Side-chain swaps in a minibinder against a bacterial YdhG-like domain-containing protein

A tryptophan on a short helix was the most distinctive residue of the binding site on the target, a bacterial YdhG-like domain-containing protein. All structures and binding outcomes described here were computational estimates, and none was measured.

Target sequence: MNMILTSATTPDEYIACLAGWQKSFAEALRDTVHATAPELQERLKLGHLVYINNGPVLIIRAEPTRVLFAFFRGKRLWHIEPRLKPGGKYELATLELRPDTPLLRETVVQLVEEAARLNLAVGDPTKASR

Starting binder sequence (75 residues): EEFTEEEKKEMLEIMKQWAKQIGSYGEEPFKEFRKIAKERGVTDEKEIKEVYKKNVKKMYEYAKRKVLAKRKAKQ

Modelled complex:
């Protein structure tokens, strides 16, 4: 289990429990997600934040050696960010962040905008996929 | 914008490190990028080329911001 375990019960508590570069990344991503797509519902799950509108859209997960920025329809986002690696359930693809990973805020905005649009346009990525 | 030779060298190194994360590095970076795109089911050559060009522009923009921030910190 690679997640950072906390006693947190809310997204704010989860972020407050983080430290160092993982906290810096998680805060920046969270702020950008909220500014870009305020309609997404933010929930804390075991070891990660999940963002929801018509099904899950994306997650932010802090780990001891990396921060994961994963999209439930991420296979369709390759054209925005080719570093997204497909894998896992559904159309999941993940951007793995380490302390020196270069990342433009504008790219995060583009990813969140399209990911949120896809859930509305295509539907819940966890349902009826074959 | 005018960059010193030291700044140009640093920018190239930053872009090279980003390209390595994608697997698009070496003597034939577009050829490697196209291979990766096809492994992921992207077969439209025009789309592959446009995504590659956009990604290179992002690498350059990031590298530029890094060296300009460093320049400003020295002033």
């Amino acid at each position: 289990m690679n997640m950072i375990l906390t006693s947190a019960t809310t997204p704010d508590e989860y972020i407050a429990c983080l430290a160092g570069w993982q906290k810096s990344f998680a805060e920046a991503l969270r702020d950008t997600v909220h500014a870009t797509a305020p309609e997404l519902q933010e929930r804390l799950k075991l070891g990660h934040l999940v963002y929801i509108n018509n099904g899950p859209v994306l997650i932010i997960r802090a780990e001891p050696t990396r921060v994961l920025f994963a999209f439930f329809r991420g296979k369709r986002l390759w054209h925005i960010e080719p570093r997204l690696k497909p894998g896992g359930k559904y159309e999941l693809a993940t951007l793995e962040l380490r302390p020196d990973t270069p990342l433009l805020r504008e790219t995060v905005v583009q990813l969140v905008e399209e990911a949120a649009r896809l859930n509305l346009a295509v539907g819940d990525p966890t349902k009826a996929s074959r | 914008e005018e960059f010193t030779e030291e700044e140009k060298k640093e920018m190239l190194e930053i872009m090279k490190q980003w390209a390595k994360q994608i697997g698009s590095y070496g003597e034939e970076p577009f050829k490697e990028f196209r291979k990766i795109a096809k492994e992921r089911g992207v077969t439209d050559e025009k789309e592959i080329k446009e995504v590659y060009k956009k990604n290179v522009k992002k690498m350059y923009e990031y590298a530029k911001r890094k060296v300009l921030a460093k320049r400003k910190a020295k002033q």

In the starting model, the binder's second and third helices and the loop between them gathered around that tryptophan, target W78. The first helix met target P82, R83 and P102, while the third continued past target H79 and I80 to L104, E106, T107 and Q110. All swaps were made in the binder, each trial starting from and being compared with the best design so far.

Trial 1. F33->V/V42->T/V51->T changed three neighbours of target W78, of which F33 also touched target P82 and V51 target H79. The variant ranked far worse and was dropped. It could not be placed reliably on the target, perhaps because a smaller side chain and two new hydroxyls made a poorer hydrophobic setting for the tryptophan.

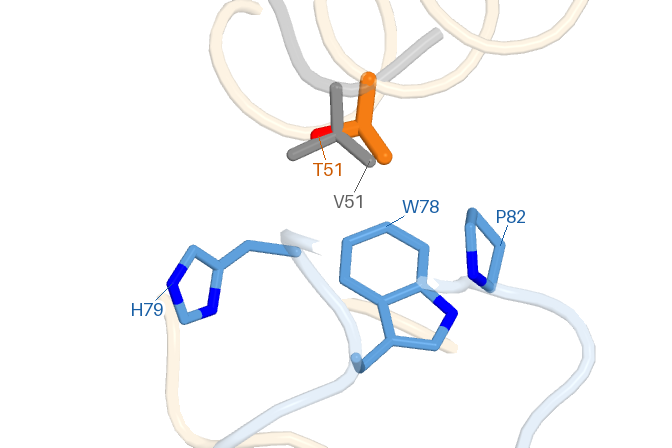
V51->T laid onto the earlier design's pose near target W78, H79 and P82, with the old side chain gray, the new one orange and target residues blue. Dashes in these pictures mark polar contacts in a single prediction; only those that persist from model to model count as bonds in the text.

Trial 2. A37->V/N55->Q enlarged a helix 2 residue lying against target W78 and a helix 3 residue lying against target P82. Predicted affinity rose, and both swaps were carried forward. V37 still met W78, which gained binder E47 as a neighbour but lost F33 and R40. Q55 kept the proline contact and added a hydrogen bond to the backbone of target I80. Glutamine's extra methylene probably brought its amide within reach, although the trial did not separate the two swaps.

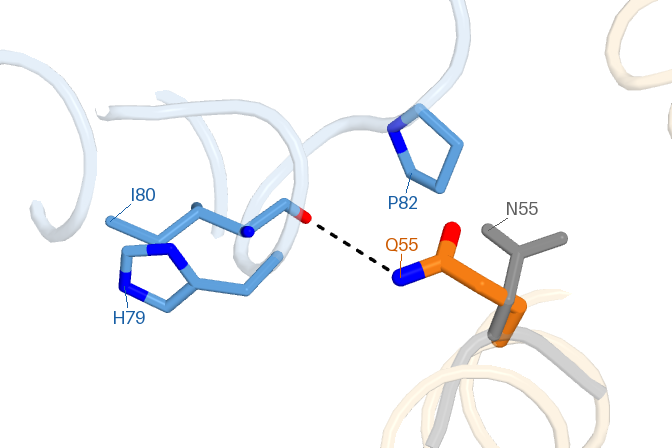
N55->Q beside target H79, I80 and P82.

Trial 3. Q17->L/V37->A replaced a helix 1 glutamine that had no consistent target contact and restored alanine beside target W78. The ranking was essentially unchanged, and neither swap was kept. L17 rested against target D100 and P102, A37 touched W78, and binder F33 regained its contact with that ring. Valine thus appeared dispensable, pointing to Q55 as the likelier source of the preceding gain.

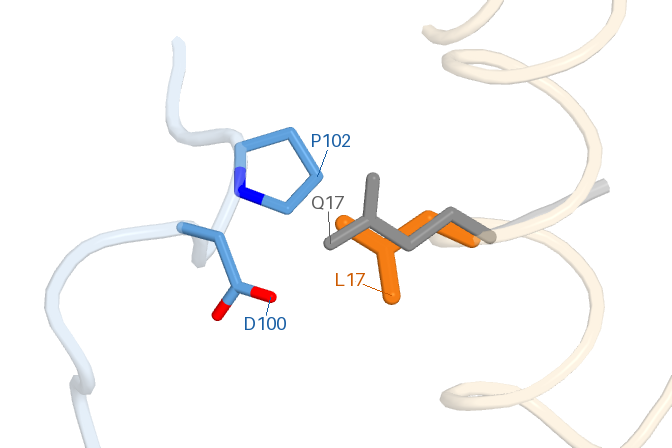
Q17->L beside target D100 and P102.

Trial 4. F33->Y/V51->S introduced hydroxyls where F33 had touched target P82 and V51 had touched target W78 and H79. The pair was predicted to impair binding severely and was discarded. No dependable binding geometry emerged. As in trial 1, the cost of burying polar groups against the target's rings was a plausible cause.

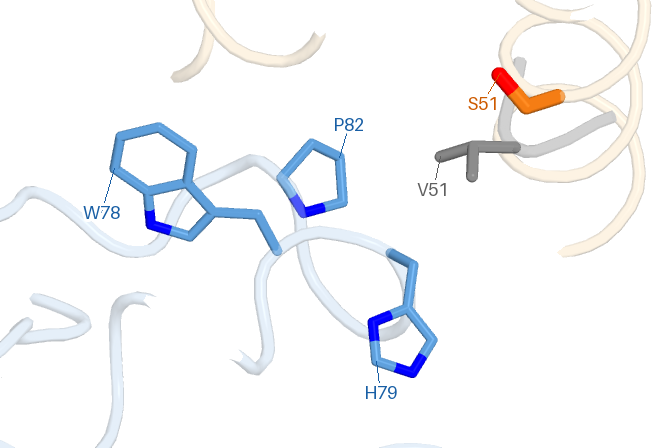
V51->S with target W78, H79 and P82.

Trial 5. E47->K/Q55->E reversed a charge next to target W78 and placed an acid where Q55 had touched target P82 and bonded to the I80 backbone. This design came out far behind in the prediction and was set aside. Its position on the target was uncertain. Charged glutamate cannot donate a hydrogen bond to a backbone carbonyl as glutamine can, which may have mattered, but the lysine could also have contributed.

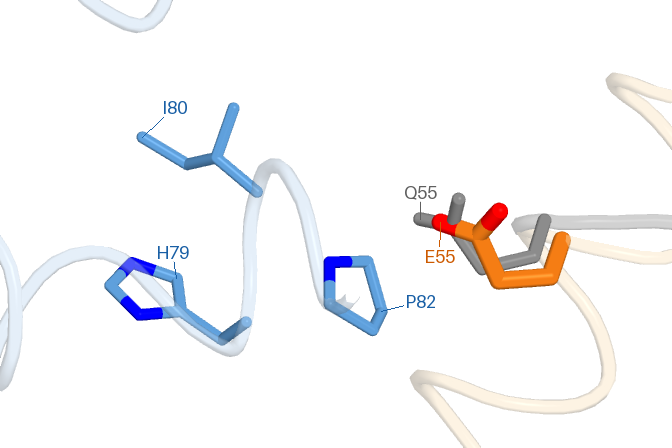
Q55->E laid onto the earlier design's pose, with target H79, I80 and P82.

Trial 6. Q55->F/K58->N/R65->N altered the target-facing side of helix 3. Q55 and K58 had hydrogen-bonded to the target I80 backbone, K58 also to target T107 and Q110, and R65 had formed a salt bridge with target E106. Predicted affinity fell sharply, and the swaps were rejected. F55 lay against target P82 and R83, N58 retained a contact with target L104, and N65 only grazed it. A new bond from binder K54 to the target H79 backbone apparently could not replace the lost polar network.

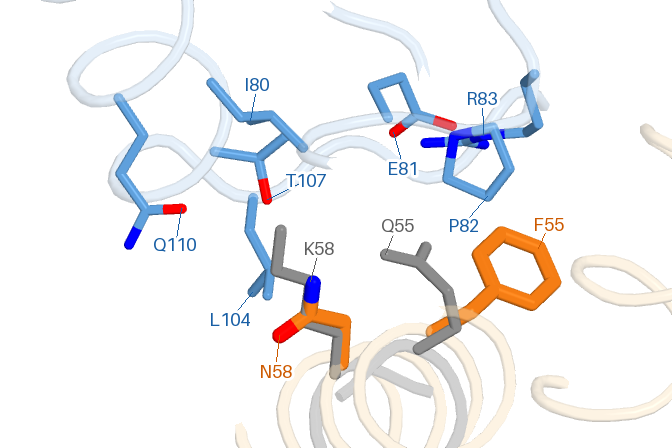
Q55->F/K58->N with target I80, P82, R83, L104, T107 and Q110.

Trial 7. Q17->L/V51->I/Y62->A revisited the unengaged glutamine, enlarged the valine beside target W78 and H79, and removed a ring covering target P102 and L104. The variant was predicted to bind far more weakly and was not retained. Modelling gave no trustworthy complex. Since L17 had been tolerated in trial 3, uncovering the proline and leucine was a reasonable suspect, though that swap was not tested alone.

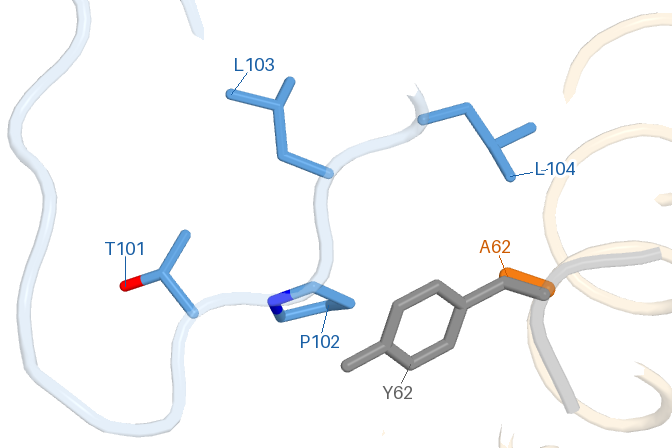
Y62->A laid onto the earlier design's pose, with target T101, P102, L103 and L104.

Trial 8. I22->V/V51->I/Q55->N shortened the helix 1 residue against target P82 and R83, enlarged the one against target W78 and H79, and shortened the amide bonded to target I80. It ranked far worse, leaving the best design so far in place. V22 reached only R83, I51 only H79, and N55 touched P82 without the backbone bond. Binder E47 also lost W78, and K58 its bond to target T107. Reduced reach on either side of P82 may have loosened the wider interface.

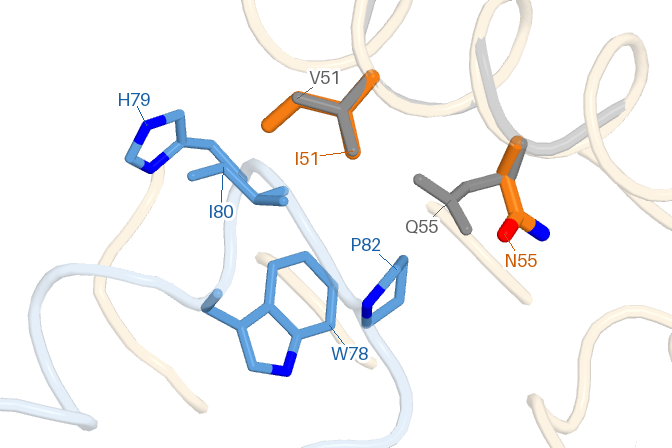
V51->I/Q55->N with target W78, H79, I80 and P82.

Trial 9. I22->L/V51->L/Q55->N changed the same three positions, which together faced the target stretch from W78 to R83. The prediction put this variant far behind, and it was dropped. Both leucines preserved their predecessors' contacts, but N55 lacked the bond to target I80, and K58 again lost target T107. Binder R40 replaced E47 against W78, and Q21 gained a bond to the target E96 backbone. The missing hydrogen bonds, shared with trial 8, offered one explanation, and leucine's different branching another.

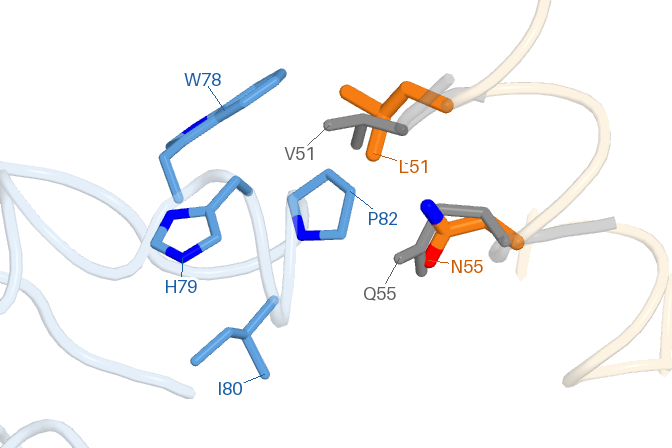
V51->L/Q55->N with target W78, H79, I80 and P82.

Trial 10. I22->M/V37->A/V51->I exchanged the isoleucine against target P82 and R83 and two valines against target W78, of which V51 also touched H79. The combination came out ahead in the prediction and became the best design so far. Each new residue kept those partners. Binder F33, I36 and R40 came into contact with W78, while E47 left it and R40 lost its bonds to the backbone of target P82 and L84. A closer enclosure of the tryptophan, perhaps helped by flexible methionine, was the likely benefit, but no single swap could be credited.

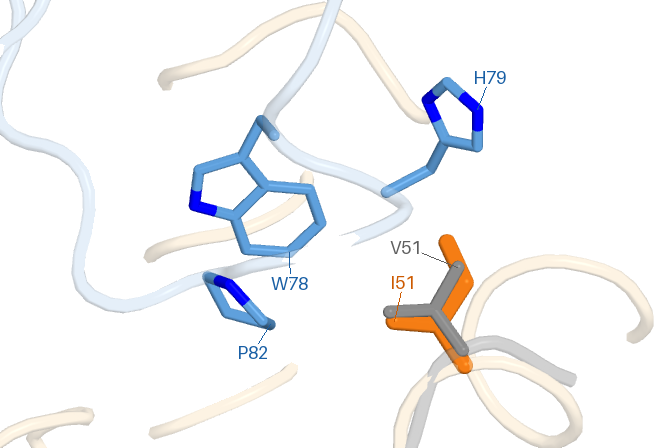
V51->I with target W78, H79 and P82.

Trial 11. Q17->L/R65->Q replaced Q17, which now hydrogen-bonded to the backbone and side chain of target D100, and R65, which touched target L104 and paired with E106. Predicted binding stayed about level, and the swaps were not adopted. L17 contacted target D100 and P102, whereas Q65 merely brushed L104 and E106. These peripheral polar bonds may have been worth little in competition with water, or the leucine may have offset their loss.

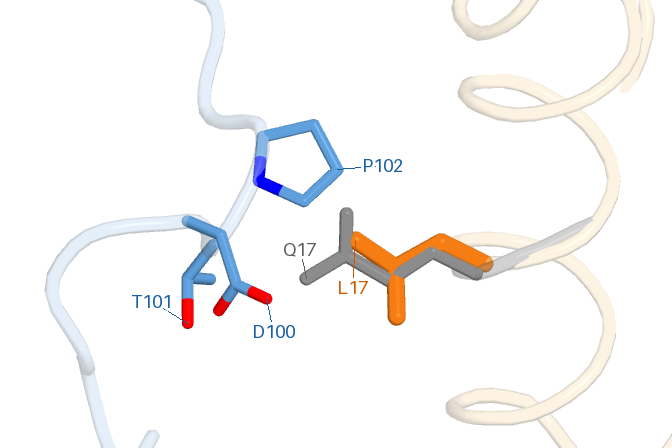
Q17->L with target D100, T101 and P102.

Trial 12. W18->Y/K54->T/K74->A changed the aromatic residue against target R83 and P102, along with two helix 3 lysines that lacked persistent target contacts. The variant ranked about the same and was not carried forward. Y18 kept both partners, T54 and A74 remained unengaged, and binder E61 gained contact with target L104. Tyrosine seemed to supply an adequate flat surface in place of tryptophan.

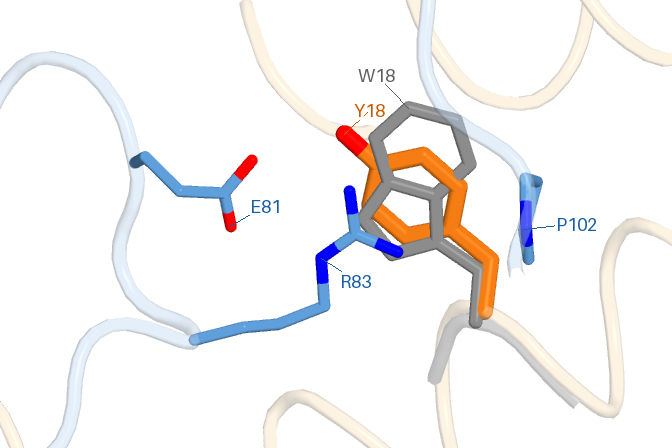
W18->Y with target E81, R83 and P102.

Trial 13. M22->W/I51->L put a bulky ring where methionine met target P82 and R83, and moved the branch point of the side chain against target W78 and H79. Predicted affinity fell steeply, so neither swap was kept. W22 made only glancing contact with its partners, and L51 lost W78. Binder K58 lost target T107 and Y62 a contact with target L103, although R40 regained its bond to the target L84 backbone. The rigid indole may have fitted poorly and shifted the helices, with leucine possibly adding to the mismatch.

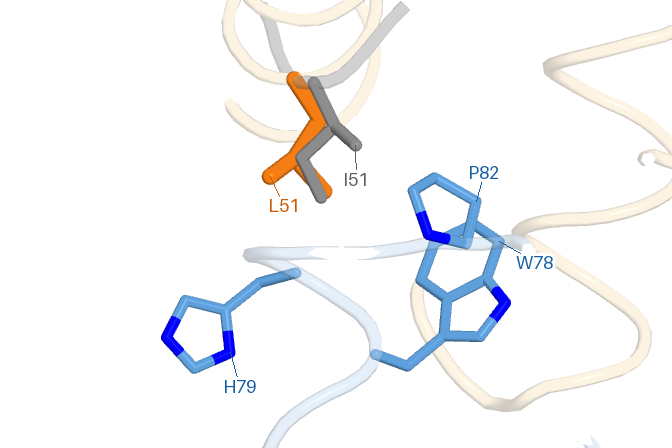
I51->L with target W78, H79 and P82.

Trial 14. Q21->Y/Q55->M/Y62->R replaced the glutamines bonded to target R83 and the I80 backbone, and the tyrosine spanning target P102, L103 and L104. The design ranked far worse and was discarded. No reliable arrangement of the two chains was found. Losing both amides and placing a charge over a nonpolar patch could each have been costly.

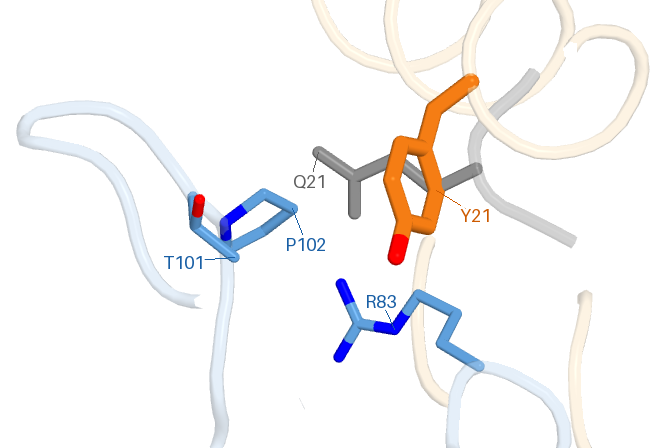
Q21->Y laid onto the earlier design's pose, with target R83, T101 and P102.

Trial 15. Q17->N/F33->L/Y62->F trimmed the residues facing, respectively, target D100, target W78 and P82, and target P102 to L104. The variant was predicted to bind much more weakly and was rejected. L33 and F62 kept their partners, while N17 held only the backbone bond to D100. Binder M59 gained target P102, Q21 no longer lay closely against target R83, and K58 lost its bond to target T107. These modest changes did not readily explain so large a drop.

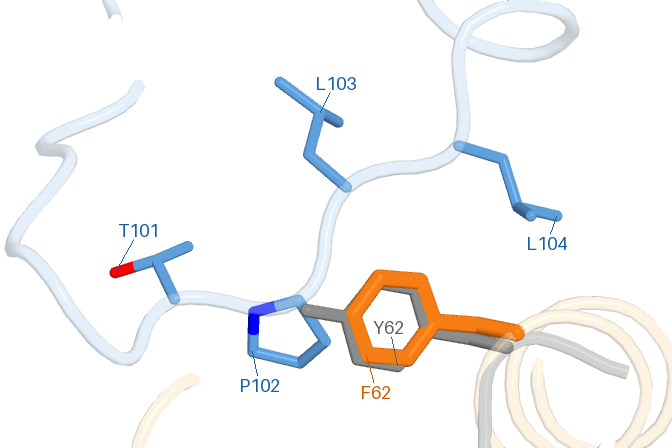
Y62->F with target T101, P102, L103 and L104.

Trial 16. I51->F/K58->R enlarged the isoleucine against target W78 and H79 and the lysine that touched target L104 and bonded to I80, T107 and Q110. The pair came out far behind in the prediction and was not kept. The binder sat differently, with F51 touching only W78 and R58 lying against H79 without the lysine's hydrogen bonds. One or both larger groups probably could not fit the earlier arrangement.

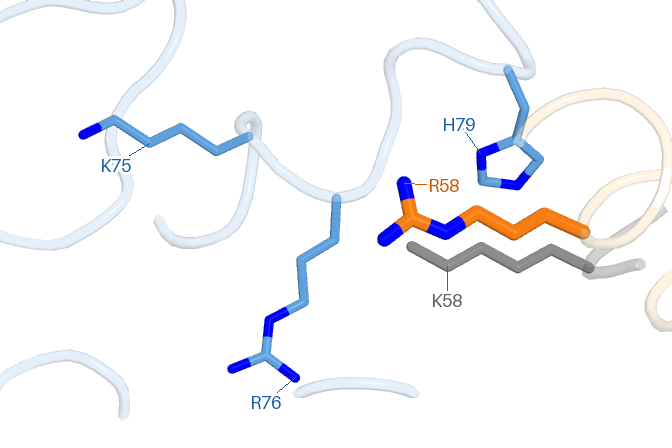
K58->R with the old binder laid onto the new pose, near target K75, R76 and H79.

The best design overall came from trial 10. It differed from the start by I22->M/V51->I/N55->Q, position 37 having returned to alanine. It ranked better than the starting design, and its interface was predicted with confidence.

Final binder sequence: EEFTEEEKKEMLEIMKQWAKQMGSYGEEPFKEFRKIAKERGVTDEKEIKEIYKKQVKKMYEYAKRKVLAKRKAKQ

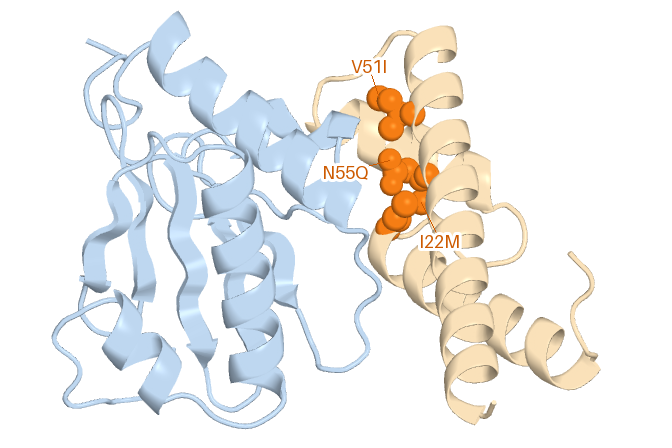
The whole final complex, with the target pale blue, the binder pale orange and the side chains from I22->M/V51->I/N55->Q as orange spheres.

The predictions favored a close, largely nonpolar enclosure of target W78 by binder F33, I36, A37, R40, V42 and I51, with a beta-branched hydrophobic residue at position 51 and flexible M22 against target P82 and R83. They also favored long polar side chains on helix 3, with Q55 and K58 reaching the target I80 backbone and K58 reaching T107 and Q110. Aromatic residues at binder positions 18 and 62 covered the region around target P102, and binder Q21 bonded to target R83. Binder positions 17, 37, 54, 65 and 74 each tolerated some change, as did position 18 when it stayed aromatic. Although swaps were always tested in combination, the predictions argued against hydroxyls or smaller side chains at 33, polar residues or leucine at 51, bulky rings at 22 or 51, and replacing Q55, K58 or Y62, even with close chemical relatives.